The target is ribosome-binding factor A from Bdellovibrionales: MTESHRVARIERELYQLVSEFLQYQMPEVLPAFVSVTATEVSPDLKHGRVYFRLVGDKETCAETEAALSEYRKDFQNHVAKNLKTKFCPVLKFLFGRVDQLDPVDEMLMNLKKGRKS

The starting design is a helical minibinder of 83 residues: MSLAERIVREVLREARRRGLEGSREAVEEAFRELRERYWRLKARALRAARAGDAEGFARGAAEVRSFARTARRLRRRLRRLLQ

Predicted complex (target, then binder):
């Protein structure tokens, strides 16, 4: 298995695990709609980036970013427990905001950002 | 009274009937009920979005936003009672 294939597999596993935690494991509810749009893992597997997309007004998104940041360690622990690697990447959160969302625009944005889906 | 407040009141009333008022178990049940309702509200709003119903999504999103803010406030208050 090549390093690029291993990194890509771990990125997909990371994506699945952080999405699962966001949807089913978060102890608090979030005022903005949130989805995980992408994950990236460094070639040495030590660092991971989680890209969130938030839909809401400015204040709602700010509240939601703060809440997600409060639970970063919980996301980290969930990934560490369930990711099948010797070393869990240290996670960094990045946020993209959409202030006004039309349902049509949301669908188009999701189609554009889908990796092979 | 908001939907979130009604949910918490009902859970605590039921806990009182069972002799569990003020317990960690009762507070955690309130959190579970709030989270379950949140998912239902969110799912309803997203169904409107997938159907292209912009007004339905806007109403649903506002409901989710309002519910979540109240639920987060209630959660913080309930946590303080356990400390």
């Amino acid at each position: 298995m090549t390093e690029s294939h291993r990194v890509a597999r771990i990125e997909r596993e990371l994506y699945q695990l952080v999405s699962e935690f966001l949807q089913y494991q978060m102890p608090e509810v979030l005022p903005a709609f949130v989805s995980v749009t992408a994950t990236e893992v460094s070639p040495d597997l030590k660092h991971g980036r989680v890209y969130f997309r938030l839909v809401g007004d400015k204040e709602t998104c700010a509240e939601t970013e703060a809440a997600l940041s409060e639970y970063r360690k919980d996301f980290q622990n969930h990934v560490a427990k369930n990711l099948k690697t010797k070393f869990c990447p240290v996670l960094k959160f990045l946020f993209g905001r959409v202030d006004q969302l039309d349902p049509v625009d949301e669908m188009l944005m999701n189609l554009k950002k889908g990796r092979k889906s | 009274m908001s939907l979130a407040e009604r949910i918490v009141r009902e859970v605590l009333r039921e806990a009182r009937r069972r002799g569990l008022e003020g317990s960690r178990e009762a507070v955690e049940e309130a959190f579970r009920e709030l989270r379950e309702r949140y998912w239902r509200l969110k799912a309803r709003a997203l169904r409107a979005a997938r159907a292209g119903d912009a007004e339905g999504f806007a109403r649903g999103a506002a409901e989710v936003r309002s519910f979540a803010r109240t639920a987060r406030r209630l959660r913080r208050r309930l946590r303080r009672l356990l400390q």

The site centers on a target loop running from Met26 to Ala32 and on Phe33 in the strand that follows. This stretch is mostly hydrophobic, with acidic Glu28 within it and Glu63 on a nearby helix. The binder meets it with its second and third helices, placing mainly nonpolar side chains against target Val29, Leu30 and Phe33, and arginines against the glutamates. All structures and binding outcomes here are computed predictions, not measurements.

## Variant 1: Phe57Pro

Were the binder to take on Phe57Pro, the predicted result would be a large loss of binding. In the starting design, binder Phe57 lies in helix 3 against target Phe33 and Leu101. Proline removes that aromatic surface and also lacks the backbone NH that helical hydrogen bonding uses. Either could explain why the variant has no reliable bound arrangement. The starting design remains the reference, meaning the best design so far, on which each variant is built and against which it is judged.

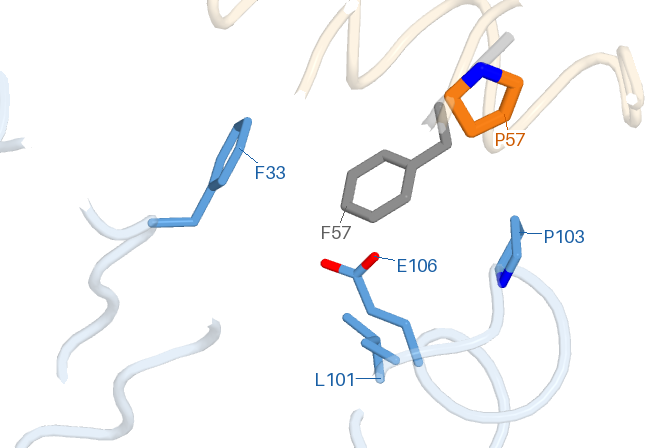
Phe57Pro overlaid on the reference pose, with the old side chain gray, the new one orange, and target Phe33, Leu101, Pro103 and Glu106 blue. Each close-up shows one of several predicted models, with close polar atoms joined by dashes; a bond that most other predictions lack is treated as absent in the text.

## Variant 2: Phe57Gln + Arg75Ala

The computed effect of Phe57Gln + Arg75Ala on binding is strongly unfavorable. Glutamine puts a polar amide where the ring met target Phe33. Further along helix 3, alanine gives up Arg75's packing against target Pro27 and Glu28, its salt bridge to Glu28 and its hydrogen bond to Tyr71. The binder cannot be placed with confidence, and the damage cannot be assigned to either substitution alone.

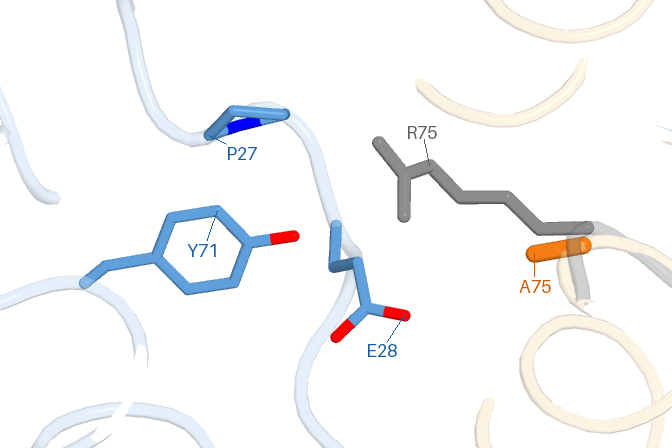
Arg75Ala overlaid on the reference pose, beside target Pro27, Glu28 and Tyr71.

## Variant 3: Arg75Tyr

The Arg75Tyr variant is predicted to be affinity-enhancing. Tyrosine still rests against target Pro27 and Glu28, although the arginine's salt bridge and hydrogen bond are gone. Meanwhile binder Arg76 comes into contact with target Glu28 and forms salt bridges to both Glu28 and Glu70. Aromatic rings pack well against proline, so a plausible reading is that tyrosine covers the loop while its neighbor takes over the charge pairing. This variant becomes the reference.

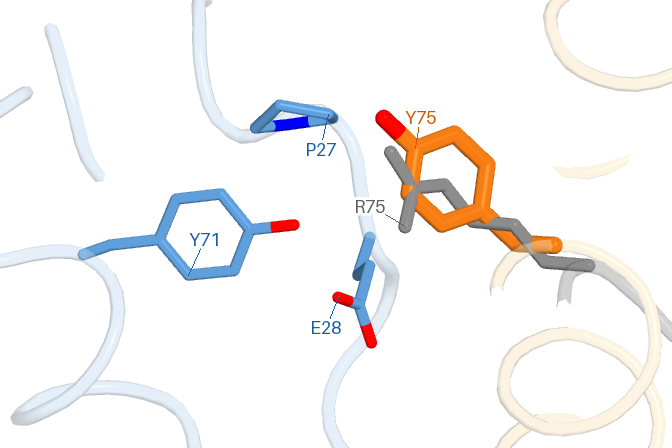
Arg75Tyr with target Pro27, Glu28 and Tyr71.

## Variant 4: Ala58Arg

As a result of Ala58Arg, predicted affinity is neither appreciably gained nor lost. This helix 3 position makes no lasting contact with the target as either alanine or arginine. Extra positive charge apparently does little without an acidic partner in reach, and the substitution is not kept.

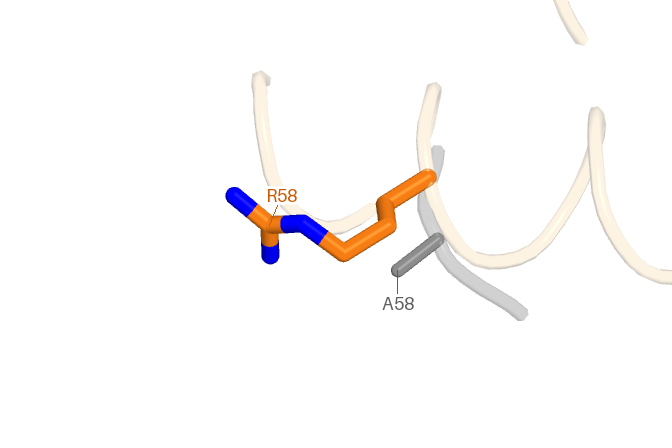
Ala58Arg, with no target residue close enough to be drawn.

## Variant 5: Arg35Ala + Tyr38Trp

With Arg35Ala + Tyr38Trp, the binder would be expected to lose a great deal of binding. Both residues lie in helix 2 and engage the target's main chain: Arg35 hydrogen-bonds to target Met26, and Tyr38 to target Leu30 while lying against Val29 and Leu30. Alanine cannot make the first bond, and the bulkier tryptophan lacks tyrosine's hydroxyl. No convincing complex forms, and either change could be responsible.

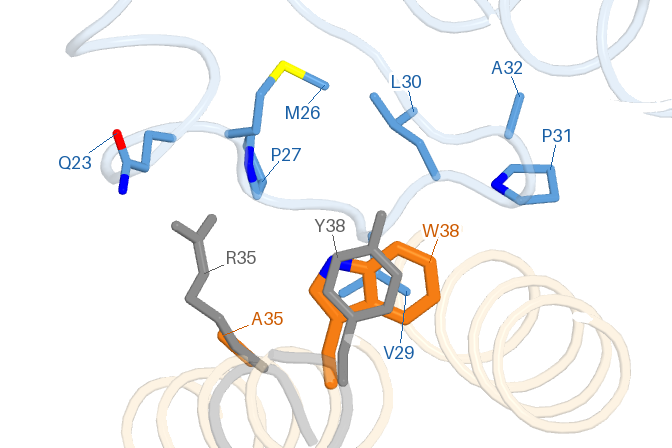
Arg35Ala + Tyr38Trp overlaid on the reference pose, near target residues including Met26, Val29 and Leu30.

## Variant 6: Tyr38Arg + Arg72Lys

For Tyr38Arg + Arg72Lys, the modelled effect on binding is severely unfavorable. Arginine replaces the ring at binder position 38 with a flexible, charged chain beside hydrophobic target Val29 and Leu30. In helix 3, reference Arg72 touches target Glu28 and Val29 and pairs with the Glu28 carboxylate; lysine keeps the charge but loses the guanidinium geometry. Tyr38Arg is chemically the harsher change, but it is not tested alone, and there is no dependable pose to inspect.

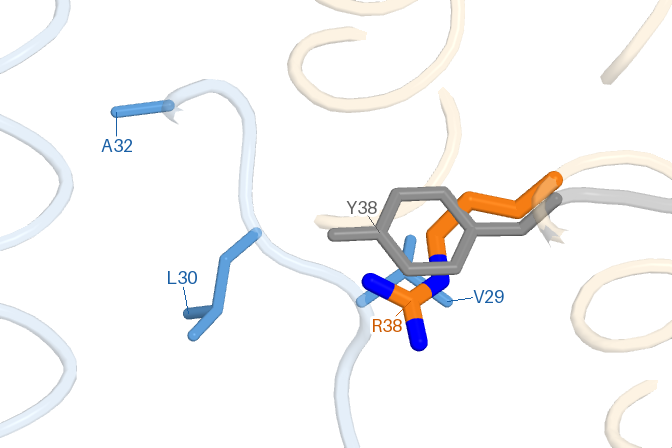
Tyr38Arg overlaid on the reference pose, with target Val29, Leu30 and Ala32.

## Variant 7: Ala68Glu

The prediction classes Ala68Glu as strongly affinity-reducing. The methyl group of binder Ala68, in helix 3, fits against target Val29, Leu30 and Pro31. Glutamate probably crowds this close approach and forces a charge into nonpolar surroundings, which would explain why the variant finds no well-defined position on the target.

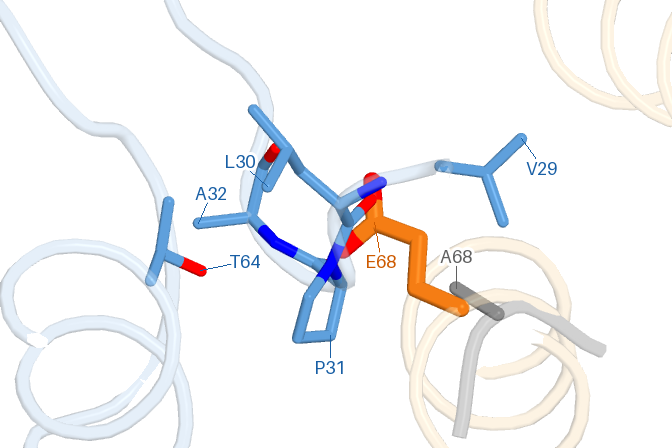
Ala68Glu overlaid on the reference pose, facing target Val29, Leu30, Pro31, Ala32 and Thr64.

## Variant 8: Ala49Leu

Ala49Leu leaves computed affinity about where it was. Binder Ala49, in helix 2, has no stable target contact, whereas the longer leucine reaches target Glu106. A hydrocarbon side chain against a charged residue may simply offer little. The reference still carries only Arg75Tyr.

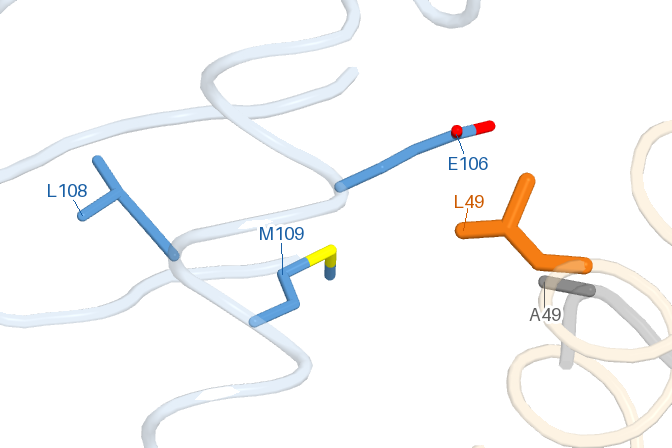
Ala49Leu with target Glu106, Leu108 and Met109.

## Variant 9: Arg69Pro

Introducing Arg69Pro would bring a steep fall in predicted binding. Binder Arg69 hydrogen-bonds to target Thr60 and lies against Glu63, with which it forms a salt bridge. Proline can supply neither polar interaction, and in the middle of helix 3 it is likely to distort the backbone that presents much of the interface. The resulting complex is too uncertain to read contacts from.

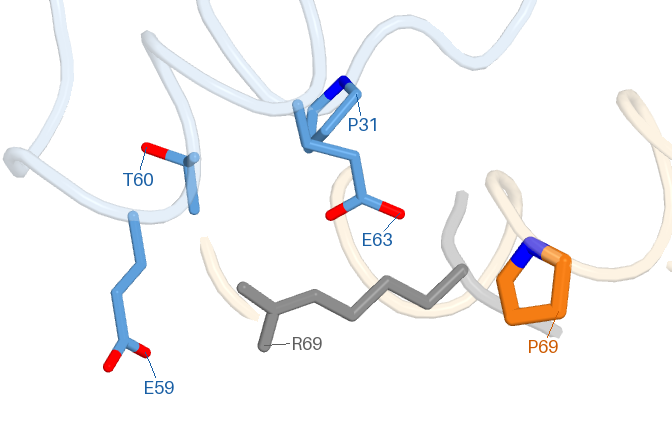
Arg69Pro with target Pro31, Glu59, Thr60 and Glu63.

## Variant 10: Trp39Asp + Ala49Leu

The predicted effect of Trp39Asp + Ala49Leu on binding is favorable. In helix 2, Trp39 leans on target Gln23, while its replacement has no persistent partner. Leu49 now meets target Val104, a better chemical match than the glutamate it touches in variant 8.

Since Ala49Leu alone makes little difference, the gain seems to need Trp39Asp, either in its own right or together with the leucine. Removing the bulky indole may let the helix settle differently, but the contacts do not establish that. Both substitutions join Arg75Tyr in the new reference.

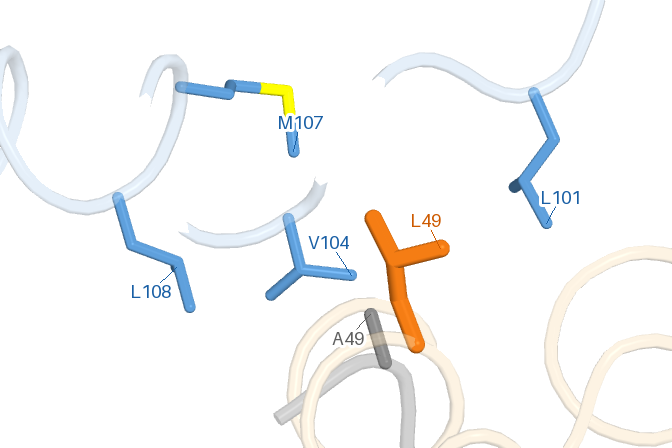
Ala49Leu with target Leu101, Val104, Met107 and Leu108.

## Variant 11: Leu46Ile + Ala71Glu

The Leu46Ile + Ala71Glu variant is computed to be sharply affinity-reducing. In helix 2, isoleucine retains the contact with target Phe33. In helix 3, Ala71 only grazes target Val29, whereas glutamate presses against it, and binder Arg76 loses its packing against target Glu28. A carboxylate beside valine and near an acidic residue looks costly, though the branched isoleucine could also alter the fit around Phe33. Neither is kept.

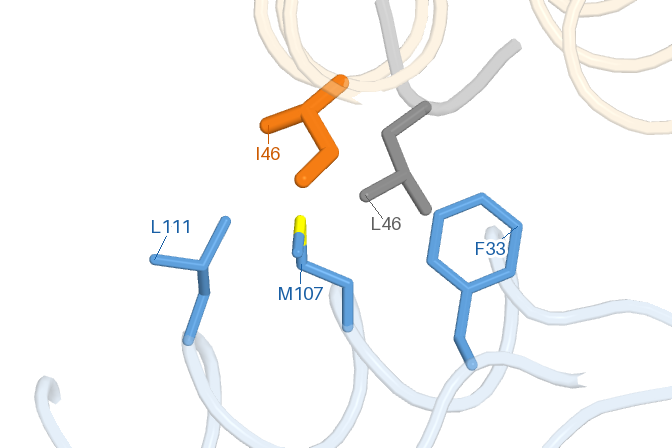
Leu46Ile with target Phe33, Met107 and Leu111.

## Variant 12: Thr70Ala

As a result of Thr70Ala, predicted affinity falls. Neither side chain at this helix 3 position holds a target contact, yet the interface shifts. Binder Leu49 picks up target Met107, binder Arg72 trades target Val29 for Pro31, and binder Arg76 no longer lies against target Glu28. The loss may therefore be indirect, through the way helix 3 sits on the loop.

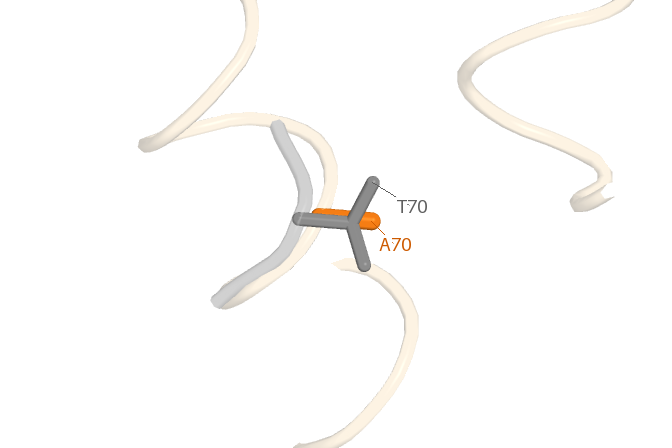
Thr70Ala, with no target residue near enough to show.

## Variant 13: Arg13Glu + Ala54Val

Were the binder to carry Arg13Glu + Ala54Val, essentially no change in binding would be expected. The charge reversal is in helix 1, where neither residue engages the target. In helix 3, valine gains a contact with target Val104 that alanine lacks, but the pair brings no net benefit and is not carried forward.

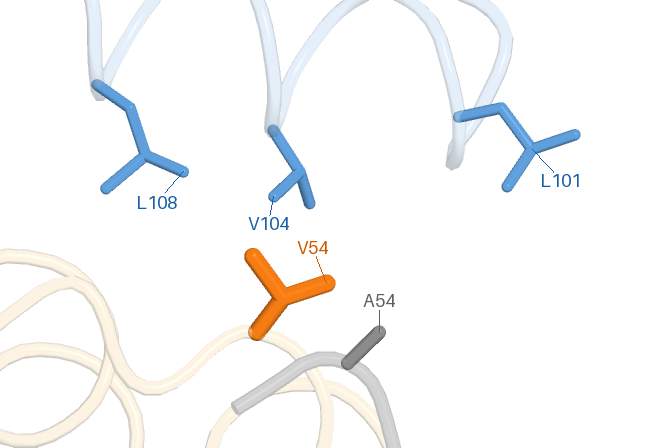
Ala54Val with target Leu101, Val104 and Leu108.

## Variant 14: Arg40Glu + Ala54Val

The modelled effect of Arg40Glu + Ala54Val on binding is roughly null. Binder position 40, in helix 2, has no regular target partner with either charge. This time Val54 has none either, which suggests that its contact in variant 13 is marginal. The reference is unchanged.

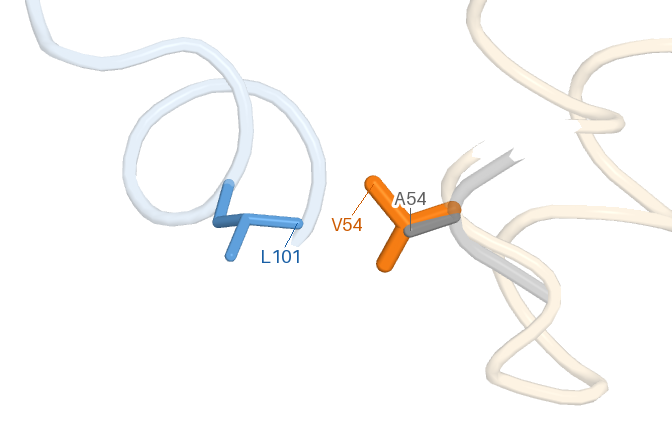
Ala54Val with target Leu101.

## Variant 15: Glu33Ala

Glu33Ala falls in the affinity-reducing class of predictions. Binder Glu33, in helix 2, makes no sustained target contact, and nor does alanine. Even so, target Glu28 loses its packing with binder Arg76 and a salt bridge that binder Arg79 makes in the reference. The binder's glutamate might help hold its own helices in register, but the contacts do not show how the effect travels.

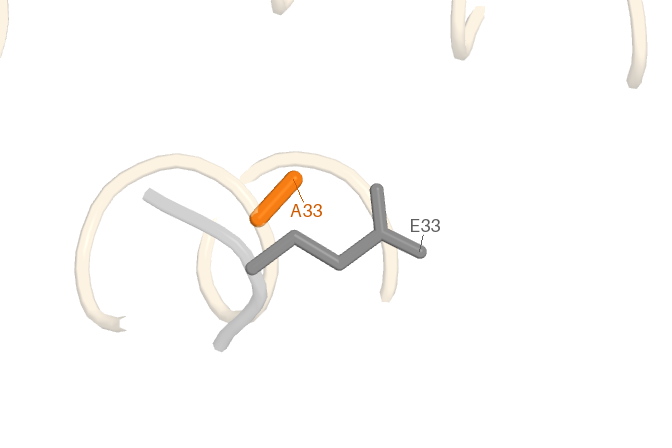
Binder Glu33Ala, with no target residue within drawing range.

## Variant 16: Arg35Asn + Tyr75Glu

Through Arg35Asn + Tyr75Glu, much of the predicted affinity is lost. Reference Arg35 hydrogen-bonds to the backbone of target Met26 and Glu28, and asparagine is probably too short to do so. Glutamate at binder position 75 removes the ring from target Pro27 and brings a like charge toward Glu28. No credible binding mode remains, and both substitutions may contribute.

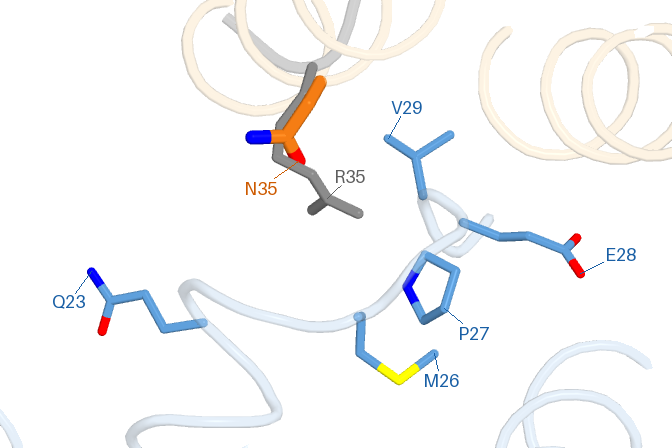
Arg35Asn overlaid on the reference pose, with target Gln23, Met26, Pro27, Glu28 and Val29.

## Variant 17: Ala45Leu

Taking on Ala45Leu would cost the binder heavily in computed binding. Ala45, in helix 2, sits directly against target Phe33, which binder Lys42, Leu46, Phe57, Ala61 and Val64 also surround. Leucine is suitably hydrophobic, but it probably fills the space that the target's ring needs. The variant has no trustworthy bound structure, and alanine stays.

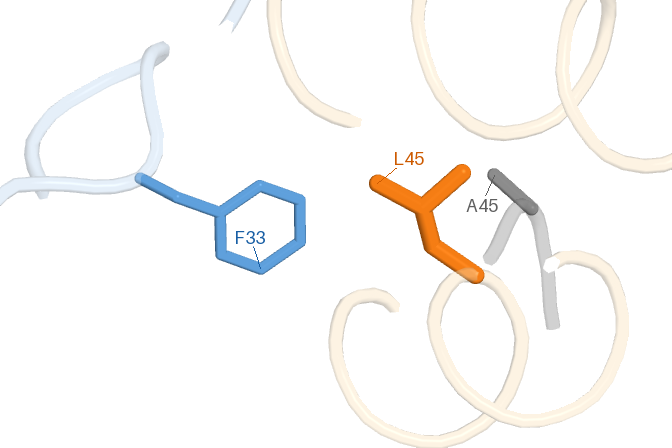
Ala45Leu with target Phe33.

## The resulting design

The best design overall is variant 10, which carries Trp39Asp + Ala49Leu + Arg75Tyr and is predicted to bind far better than the starting design.

Its sequence is: MSLAERIVREVLREARRRGLEGSREAVEEAFRELRERYDRLKARALRALRAGDAEGFARGAAEVRSFARTARRLYRRLRRLLQ

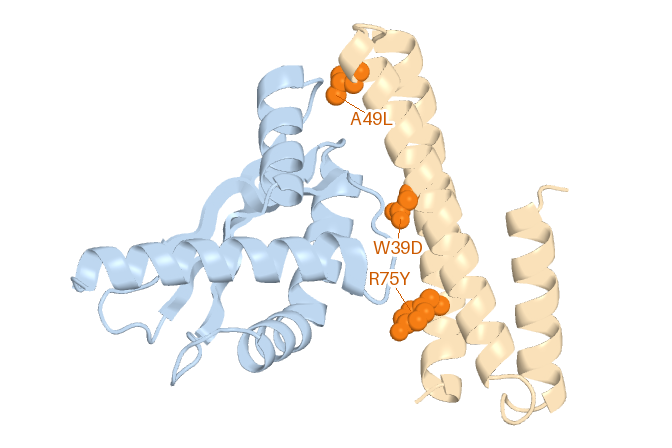
The whole final complex, with the target pale blue, the binder pale orange, and the side chains from Trp39Asp + Ala49Leu + Arg75Tyr as orange spheres.

## What this target wants from a binder

The predictions favor a largely hydrophobic pocket for target Phe33, built from binder Lys42, Ala45, Leu46, Phe57, Ala61 and Val64. They favor small side chains where the proteins approach closely: alanine does far better than leucine at binder position 45 or glutamate at 68.

Along the target loop, they favor keeping binder Arg35 and Tyr38 for backbone hydrogen bonds, although that evidence comes from paired substitutions, and tyrosine at 75 against target Pro27 and Glu28. Binder arginines 69, 72, 76 and 79 complement the acidic patch of target Glu28, Glu63 and Glu70. At the margins, binder Asp39 with Leu49 is preferred, the leucine reaching target Val104.

The predictions argue against proline at contact positions in helix 3 and against acidic residues facing the loop, most clearly at binder position 68 and possibly at 71 and 75. Charge changes at binder positions 13, 40 and 58 appear tolerated. Lack of contact does not make a position free, however: binder Glu33 and Thr70 have no steady target partner, yet both are favored over alanine.